User: A loop glutamate with a valine close on either side marks this site on the toluene tolerance protein from Piscirickettsiaceae.

Target: MNKWVTGLTTALFGWTLCLSQAMASTQADEAGAMVQSVSEKVVAELNQNRTRYEGNPQAVKAFAEEYVLPYVDTFRMARYVMGRYWKLASETQQEAFAEAFKTMLLRSYSKSLLKLEIDSVKVTRITEERPGRASIQSEVLQADGNASRVDYRAYYSDTKQRWLLYDMTVEGVSLLLNYRKTYGSEFASKGVARVINELESKNQEALAEQSEAAA

Starting minibinder: DDDDDEFLKEFKKLLQEFYRILLSGNYDPKKLEKLYEKLYNVYEKHRKHRRHGGNGDSDPELERLYKRFMFLFRIFFLPNGEFKKFFSDSSQ

Predicted starting complex, target first:
């Protein structure tokens, strides 16, 4: 067998192996890689620049808005949280709740990120629940050696041509399910308009408290 | 240590009840607050007991369970007064 025939056979075999590996790499693997990459960026930034963020929740919020939020579908989350009340709300009310809910998520979890003192995050398992739906299991290691489980649910957005996260489960507790139960009870008792106004007021109160702490 | 086993058993029992109530989705916030206080008290008694009886070494499993519980608690309930929001009364 001359070098040209051997080289061609080897190249075709190598190309086939690359294609097989690419075909075995599912869309769900991309979601897992995104979670790992975003998590690594968050951990590295907060740990390497901790003094920039300590005592400065607005800086943490701005960081999350730039580097985390593009991978999270807060509108879908808000729609899920409203549940049956989504279709009963006007389009203006739907948008107002979605914006107020996003604002609440950002302020709540921006304050938590620094206090958690996260050392590292590792994606440990990726499960394709069905085409375009995935679960991503991760382990969060804190500076004190504690390891906790954080799982994500993701979907592939055909419109955006990318995977987006829409739920987080911490130690078996779903973020979305908790909010849906809480807001569902409030919507039933107070109505959509009142709940939105109260959430907006809480967001404004939190902003005032952040301004006072920064002073 | 047999005392460490008793703290761990009590903590696990309270923690299982805390998660059971939390995951039921229809709970009295005051009941969950009382369970949190009981969990904290068991942990603190364990720490005081270990300090008086040894070098301050904690039961590794109890420490792990407490830290994982506090990780969840800080994410869901503590940072915004979220505990009050999810467990506050249903005032009109």
């Amino acid at each position: 067998m001359n070098k040209w025939v051997t080289g061609l056979t080897t190249a075709l075999f190598g190309w086939t192996l690359c294609l097989s590996q690419a075909m075995a790499s599912t869309q769900a693997d991309e979601a897992g890689a995104m979670v790992q990459s975003v998590s690594e960026k968050v951990v590295a930034e907060l740990n390497q620049n901790r003094t920039r963020y300590e005592g400065n929740p607005q800086a943490v919020k701005a960081f999350a808005e730039e580097y985390v939020l593009p991978y999270v579908d807060t509108f879908r989350m808000a729609r899920y949280v409203m549940g049956r009340y989504w279709k009963l709300a006007s389009e203006t009310q739907q948008e107002a709740f979605a914006e107020a809910f996003k604002t609440m998520l950002l302020r709540s979890y921006s304050k938590s990120l620094l206090k958690l003192e996260i050392d590292s995050v590792k994606v440990t398992r990726i499960t394709e629940e069905r085409p375009g739906r995935a679960s991503i299991q991760s382990e969060v290691l804190q500076a004190d050696g504690n390891a906790s489980r954080v799982d994500y649910r993701a979907y592939y957005s055909d419109t955006k041509q990318r995977w987006l996260l829409y739920d987080m489960t911490v130690e078996g507790v779903s973020l979305l399910l908790n909010y849906r139960k809480t807001y569902g009870s409030e919507f039933a008792s107070k109505g959509v308009a009142r709940v939105i106004n109260e959430l907006e007021s809480k967001n404004q109160e939190a902003l005032a408290e952040q301004s006072e702490a920064a002073a | 240590d047999d005392d460490d086993d008793e703290f761990l058993k009590e903590f696990k029992k309270l923690l299982q009840e805390f998660y059971r109530i939390l995951l039921s989705g229809n709970y009295d916030p005051k009941k969950l607050e009382k369970l949190y206080e009981k969990l904290y008290n068991v942990y603190e008694k364990h720490r005081k007991h270990r300090r008086h009886g040894g070098n301050g070494d904690s039961d590794p499993e109890l420490e792990r369970l407490y830290k994982r519980f506090m990780f969840l608690f800080r994410i869901f309930f503590l940072p915004n007064g979220e505990f009050k929001k999810f467990f506050s009364d249903s005032s009109q």

How do they meet?

Model: Every structure and effect here is computed, and none is measured. The binder's third helix lies across nonpolar target residues, including L116 and V170, and reaches that glutamate, E171. Its first helix meets V173. Residues numbered above 100 are the target's; the rest are the binder's. Each round is compared with the parent, the best design so far.

User: The first round is L to T at position 23, in the first helix. L23 rests on V173 and its backbone hydrogen-bonds to K181. What is the consequence?

Model: Predicted binding is essentially unaltered, so the parent stays. T23 loses V173 but keeps the hydrogen bond, suggesting that leucine's bulk adds little.

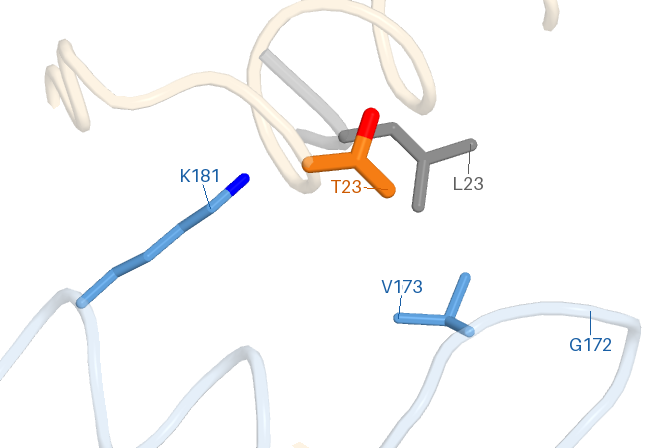
L to T at position 23 near target G172, V173 and K181, with the old side chain gray, the new one orange and target residues blue. These views use one predicted model apiece and draw its polar contacts as dashes; the description keeps to bonds found in a majority of the models.

User: Suppose we make Y to M at position 19, R to Q at 68 and F to Y at 86. Y19 touches V173, R68 forms a salt bridge with E171, and F86 has no lasting contact.

Model: Predicted binding weakens greatly, and the edits are dropped. No reliable bound arrangement emerges. Losing the charge pair or the aromatic ring could be responsible.

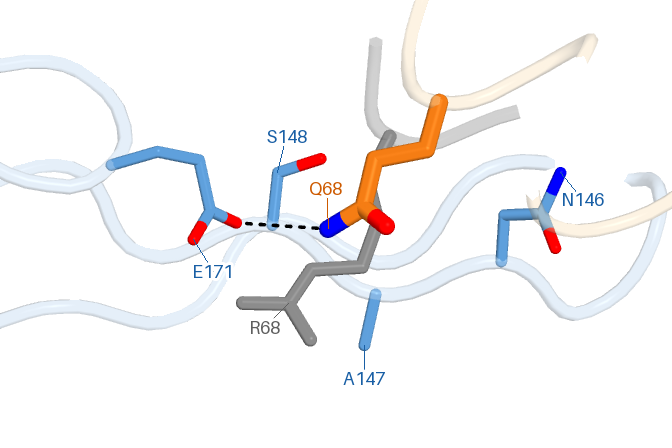
R to Q at position 68, with target N146, S148 and E171.

User: Next come F to N at position 71, F to V at 86 and S to W at 91. F71 nestles among L116, V140, Q142, S148, V150 and V170; the others make no consistent contact. Gain, loss or no change?

Model: A large predicted loss, with the binder's placement uncertain, so the parent stands. A small amide probably cannot fill the ring's largely nonpolar pocket, though the other edits may contribute.

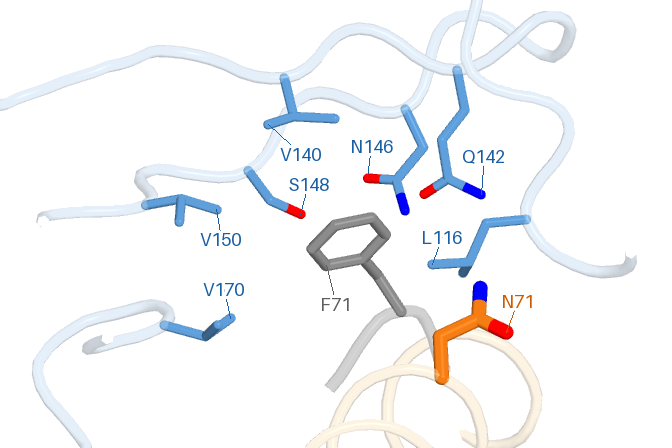
F to N at position 71, with target L116, V140, V150 and V170.

User: R74, in the third helix, leans on L116 and hydrogen-bonds to S112 through its backbone. Does R to I at position 74 favour binding?

Model: The prediction favours it, and this becomes the parent. I74 keeps both contacts and also packs against S112 and K115, while L78 settles against K111 and S112. A compact nonpolar side chain probably suits L116 and avoids placing positive charge near the target's lysines.

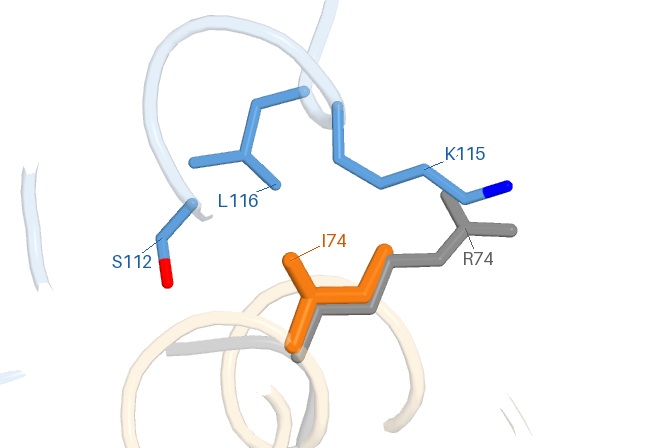
R to I at position 74, with target S112, K115 and L116.

User: Does L to R at position 72 weaken binding? This third-helix leucine covers V170, E171 and V173.

Model: Yes, sharply in the prediction, and it is discarded. R72 gains a salt bridge and a hydrogen bond with E171 but leaves both valines. R68 stops packing against E171, and I74 loses its bond to S112. The new polar contacts apparently cannot replace the nonpolar fit.

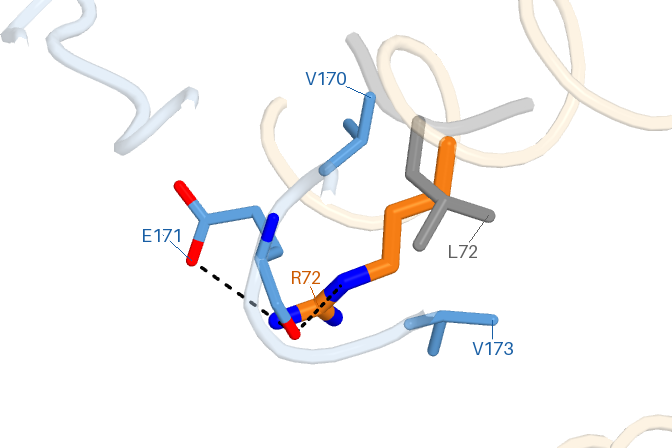
L to R at position 72, with target V170, E171 and V173.

User: Summarise the effect of Y to Q at position 19, F to N at 76 and K to R at 84. Y19 meets V173, F76 lies against V170, V173, S174, L175 and N178, and K84 pairs with E209.

Model: Greatly reduced predicted binding, without a dependable model of the complex. None is kept. Replacing both rings with amides plausibly strips nonpolar cover from V173, but the edits cannot be separated.

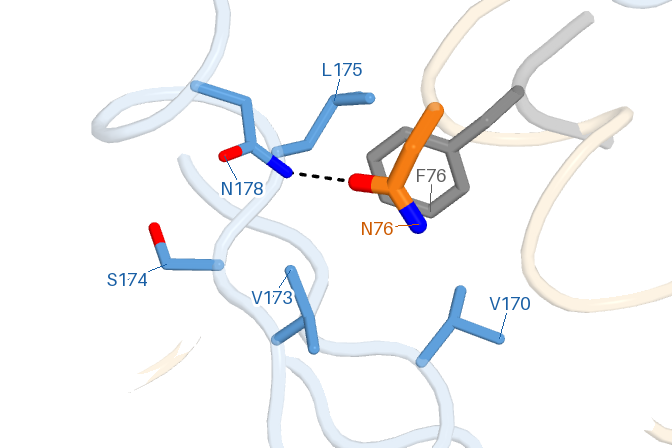
F to N at position 76, with target V170, V173, L175 and N178.

User: What would happen with L to K at position 72, L to N at 78 and P to L at 79? L72 covers the valines and E171. In the following loop, L78 touches K111, S112 and K115, and P79 touches S108.

Model: Binding is predicted to weaken, so the parent stays. N78 hydrogen-bonds to S108 and S112, and L79 reaches S108 and Y109, but K72 retains only E171. Leaving the valines, as arginine does, is a possible cause.

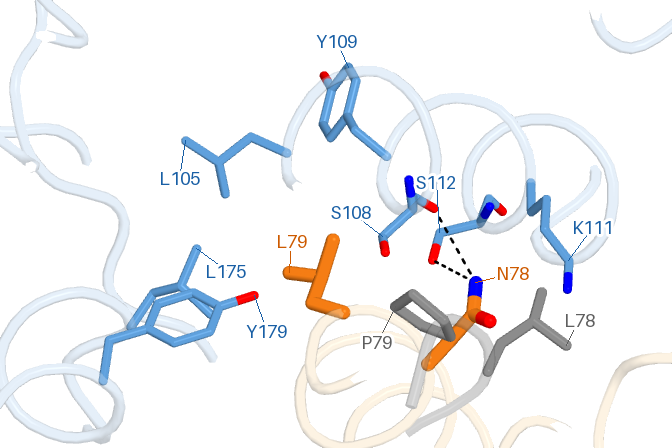
L to N at position 78 and P to L at 79, with target S108, Y109, K111 and S112.

User: Is L to G at position 78 expected to keep, gain or lose binding? It removes the side chain beside K111, S112 and K115.

Model: It is expected to keep about the same binding, and the parent is unchanged. G78 has no persistent contact, and P79 leaves S108. Packing on this polar surface seems dispensable.

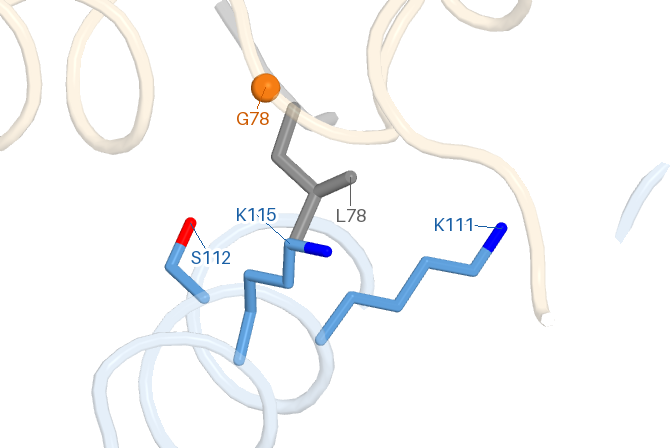
L to G at position 78, with target K111, S112 and K115.

User: Take L to A at position 22, S to L at 24 and K to V at 67. L22 touches V173 and bonds to N178 through its backbone, S24 grazes K181, and K67 lies against D144 and N146. Favourable or not?

Model: Strongly unfavourable in the prediction, and they are set aside. The binder finds no convincing position. Less cover for V173, or no positive charge beside D144, might explain it.

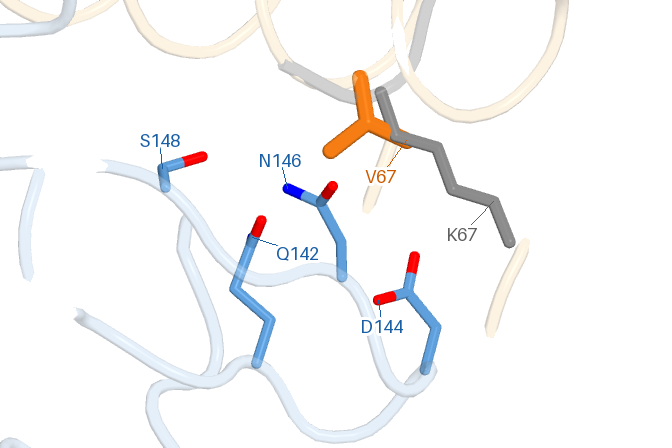
K to V at position 67, overlaid on the parent's pose, with target Q142, D144 and N146.

User: Do S to Y at position 24, R to S at 68 and I to N at 75 weaken binding? S24 brushes K181, R68 pairs with E171, and I75 sits against Y109, L116 and V170.

Model: Yes, predicted binding falls steeply, and the parent remains. No trustworthy pose results. The salt bridging group is removed again and a polar amide faces nonpolar neighbours; either could be costly.

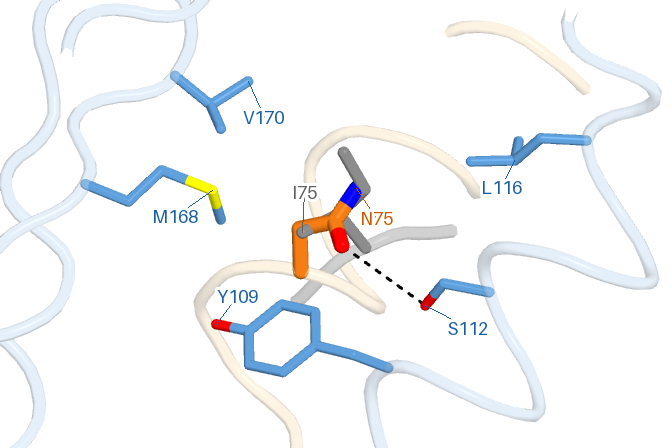
I to N at position 75, with target Y109, L116 and V170.

User: What is the consequence of I to A at position 75, trimming that same side chain beside Y109, L116 and V170?

Model: Predicted binding is about the same, and I75 stays. A75 reaches only V170, so bulk seems optional. Any trouble with asparagine would more likely come from its polarity.

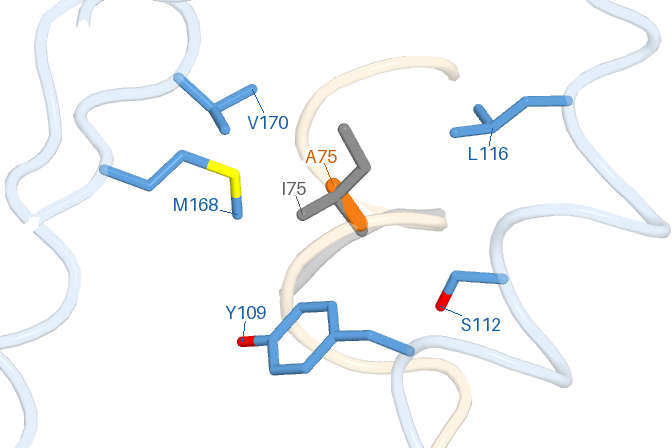
I to A at position 75, with target Y109, L116 and V170.

User: Suppose L to G at position 78 joins K to D at 84 and F to I at 87, both in the fourth helix. L78 touches K111, S112 and K115, K84 pairs with E209, and F87 skims K115.

Model: Predicted binding improves, and all three enter the parent. D84 pairs with K111, I87 packs against K115, and G78 makes no stable contact. Binder N26 gains a hydrogen bond to S185, while L72 leaves V173 and F76 leaves V170. Since glycine alone changes little, the gain probably involves the other edits, perhaps through an acid suiting the lysines.

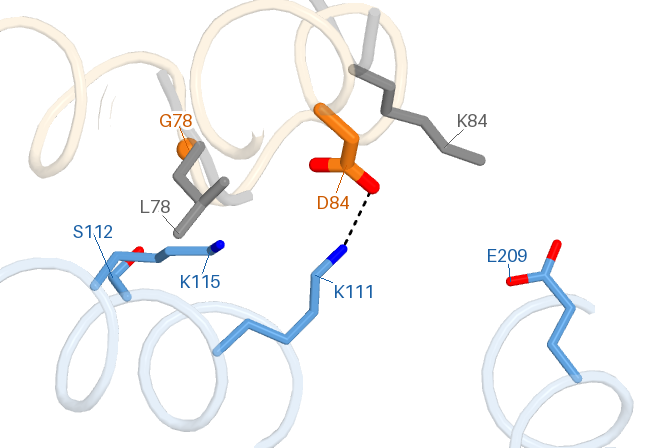
L to G at position 78 and K to D at 84, with target K111, K115 and E209.

User: Now N to Q at position 26, P to S at 79 and S to K at 91. N26 bonds to S185, P79 touches S108 and Y109 with a backbone bond to S108, and S91 has no regular partner. Gain, loss or neither?

Model: A predicted gain, making this the parent. S79 touches and hydrogen-bonds to S108 and K111, while K91 and G78 bond to K115 through backbone atoms on one side or the other. Q26 only brushes K181 and S185, and D84 loses K111. Serine offers hydrogen-bond donors that proline lacks, which may help, but no edit is isolated.

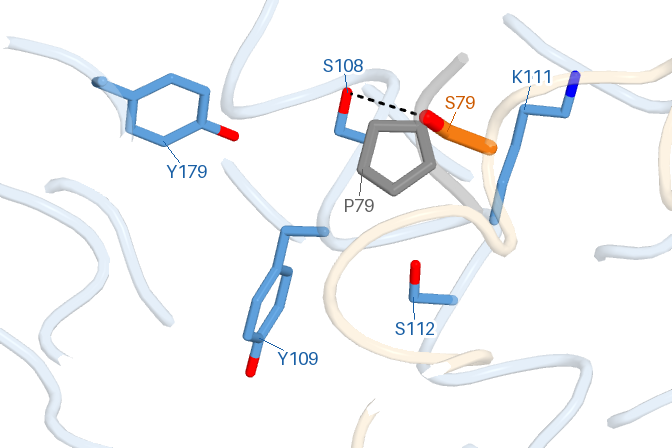
P to S at position 79, with target S108, Y109 and K111.

User: R64, in the third helix, has no sustained target contact. Does R to K at position 64 favour or disfavour binding?

Model: Neither, the prediction suggests, so R64 stays. K64 just grazes N146, and keeping the charge at the interface's edge probably changes little.

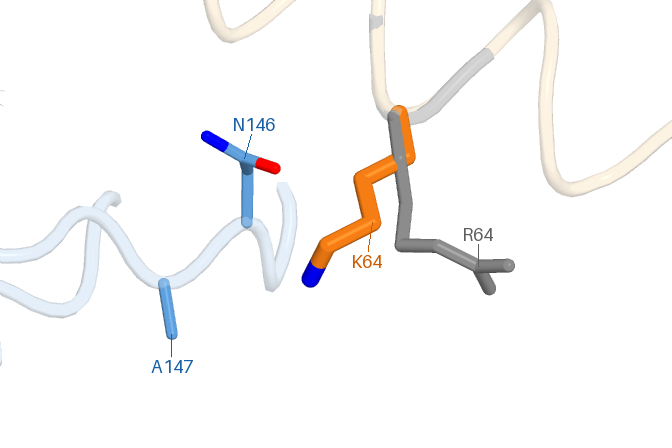
R to K at position 64, with target N146 and A147.

User: Do L to T at position 23, L to I at 32 and L to Q at 72 weaken binding? L23 touches V173, L32 in the second helix has no firm contact, and L72 meets V170 and E171.

Model: Yes, predicted binding drops, and they are not kept. Q72 touches V170 and bonds to its backbone, T23's backbone bonds to K181, and I32 stays clear. Despite new polar contacts from K67, R68 and D84, Y19 loses E171 and V173. Threonine alone is tolerated in the starting design, so suspicion falls on another polar residue at 72, without proof.

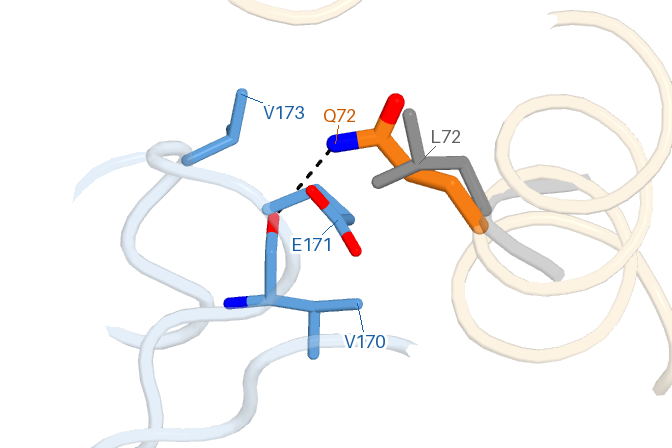
L to Q at position 72, with target V170, E171 and V173.

User: Which design is best overall, and what does this target want?

Model: The best carries I74, G78, D84, I87, Q26, S79 and K91. It has a confidently modelled interface and is predicted to bind far better than the start.

Final design: DDDDDEFLKEFKKLLQEFYRILLSGQYDPKKLEKLYEKLYNVYEKHRKHRRHGGNGDSDPELERLYKRFMFLFIIFFGSNGEFDKFISDSKQ

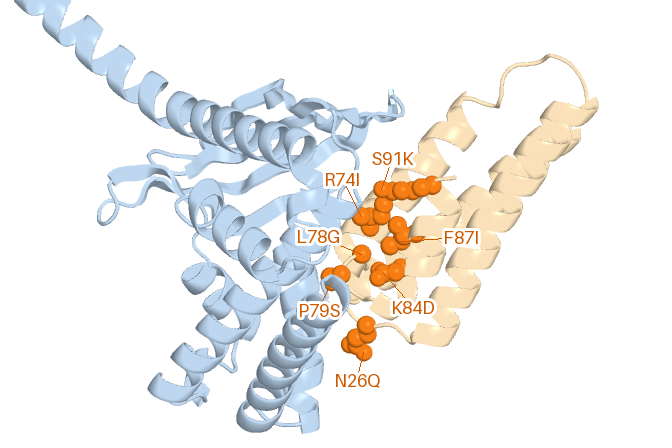
The final complex, target pale blue and binder pale orange, with side chains that differ from the start as orange spheres.

The predictions favour a nonpolar centre: F71 in the pocket by V140 and V150, I74 against L116, L72 against V170, and Y19, L22 and F76 around V173. Around it they favour K67 by D144, R68 by E171, a small polar S79 by S108, and D84, which finally pairs with K115. Positions 23, 75 and 78 tolerate smaller side chains. Evidence for single positions is firmest at 72 and 74, since most other edits come in groups. The predictions argue against polar or charged replacements in the centre, even when these add a hydrogen bond or salt bridge.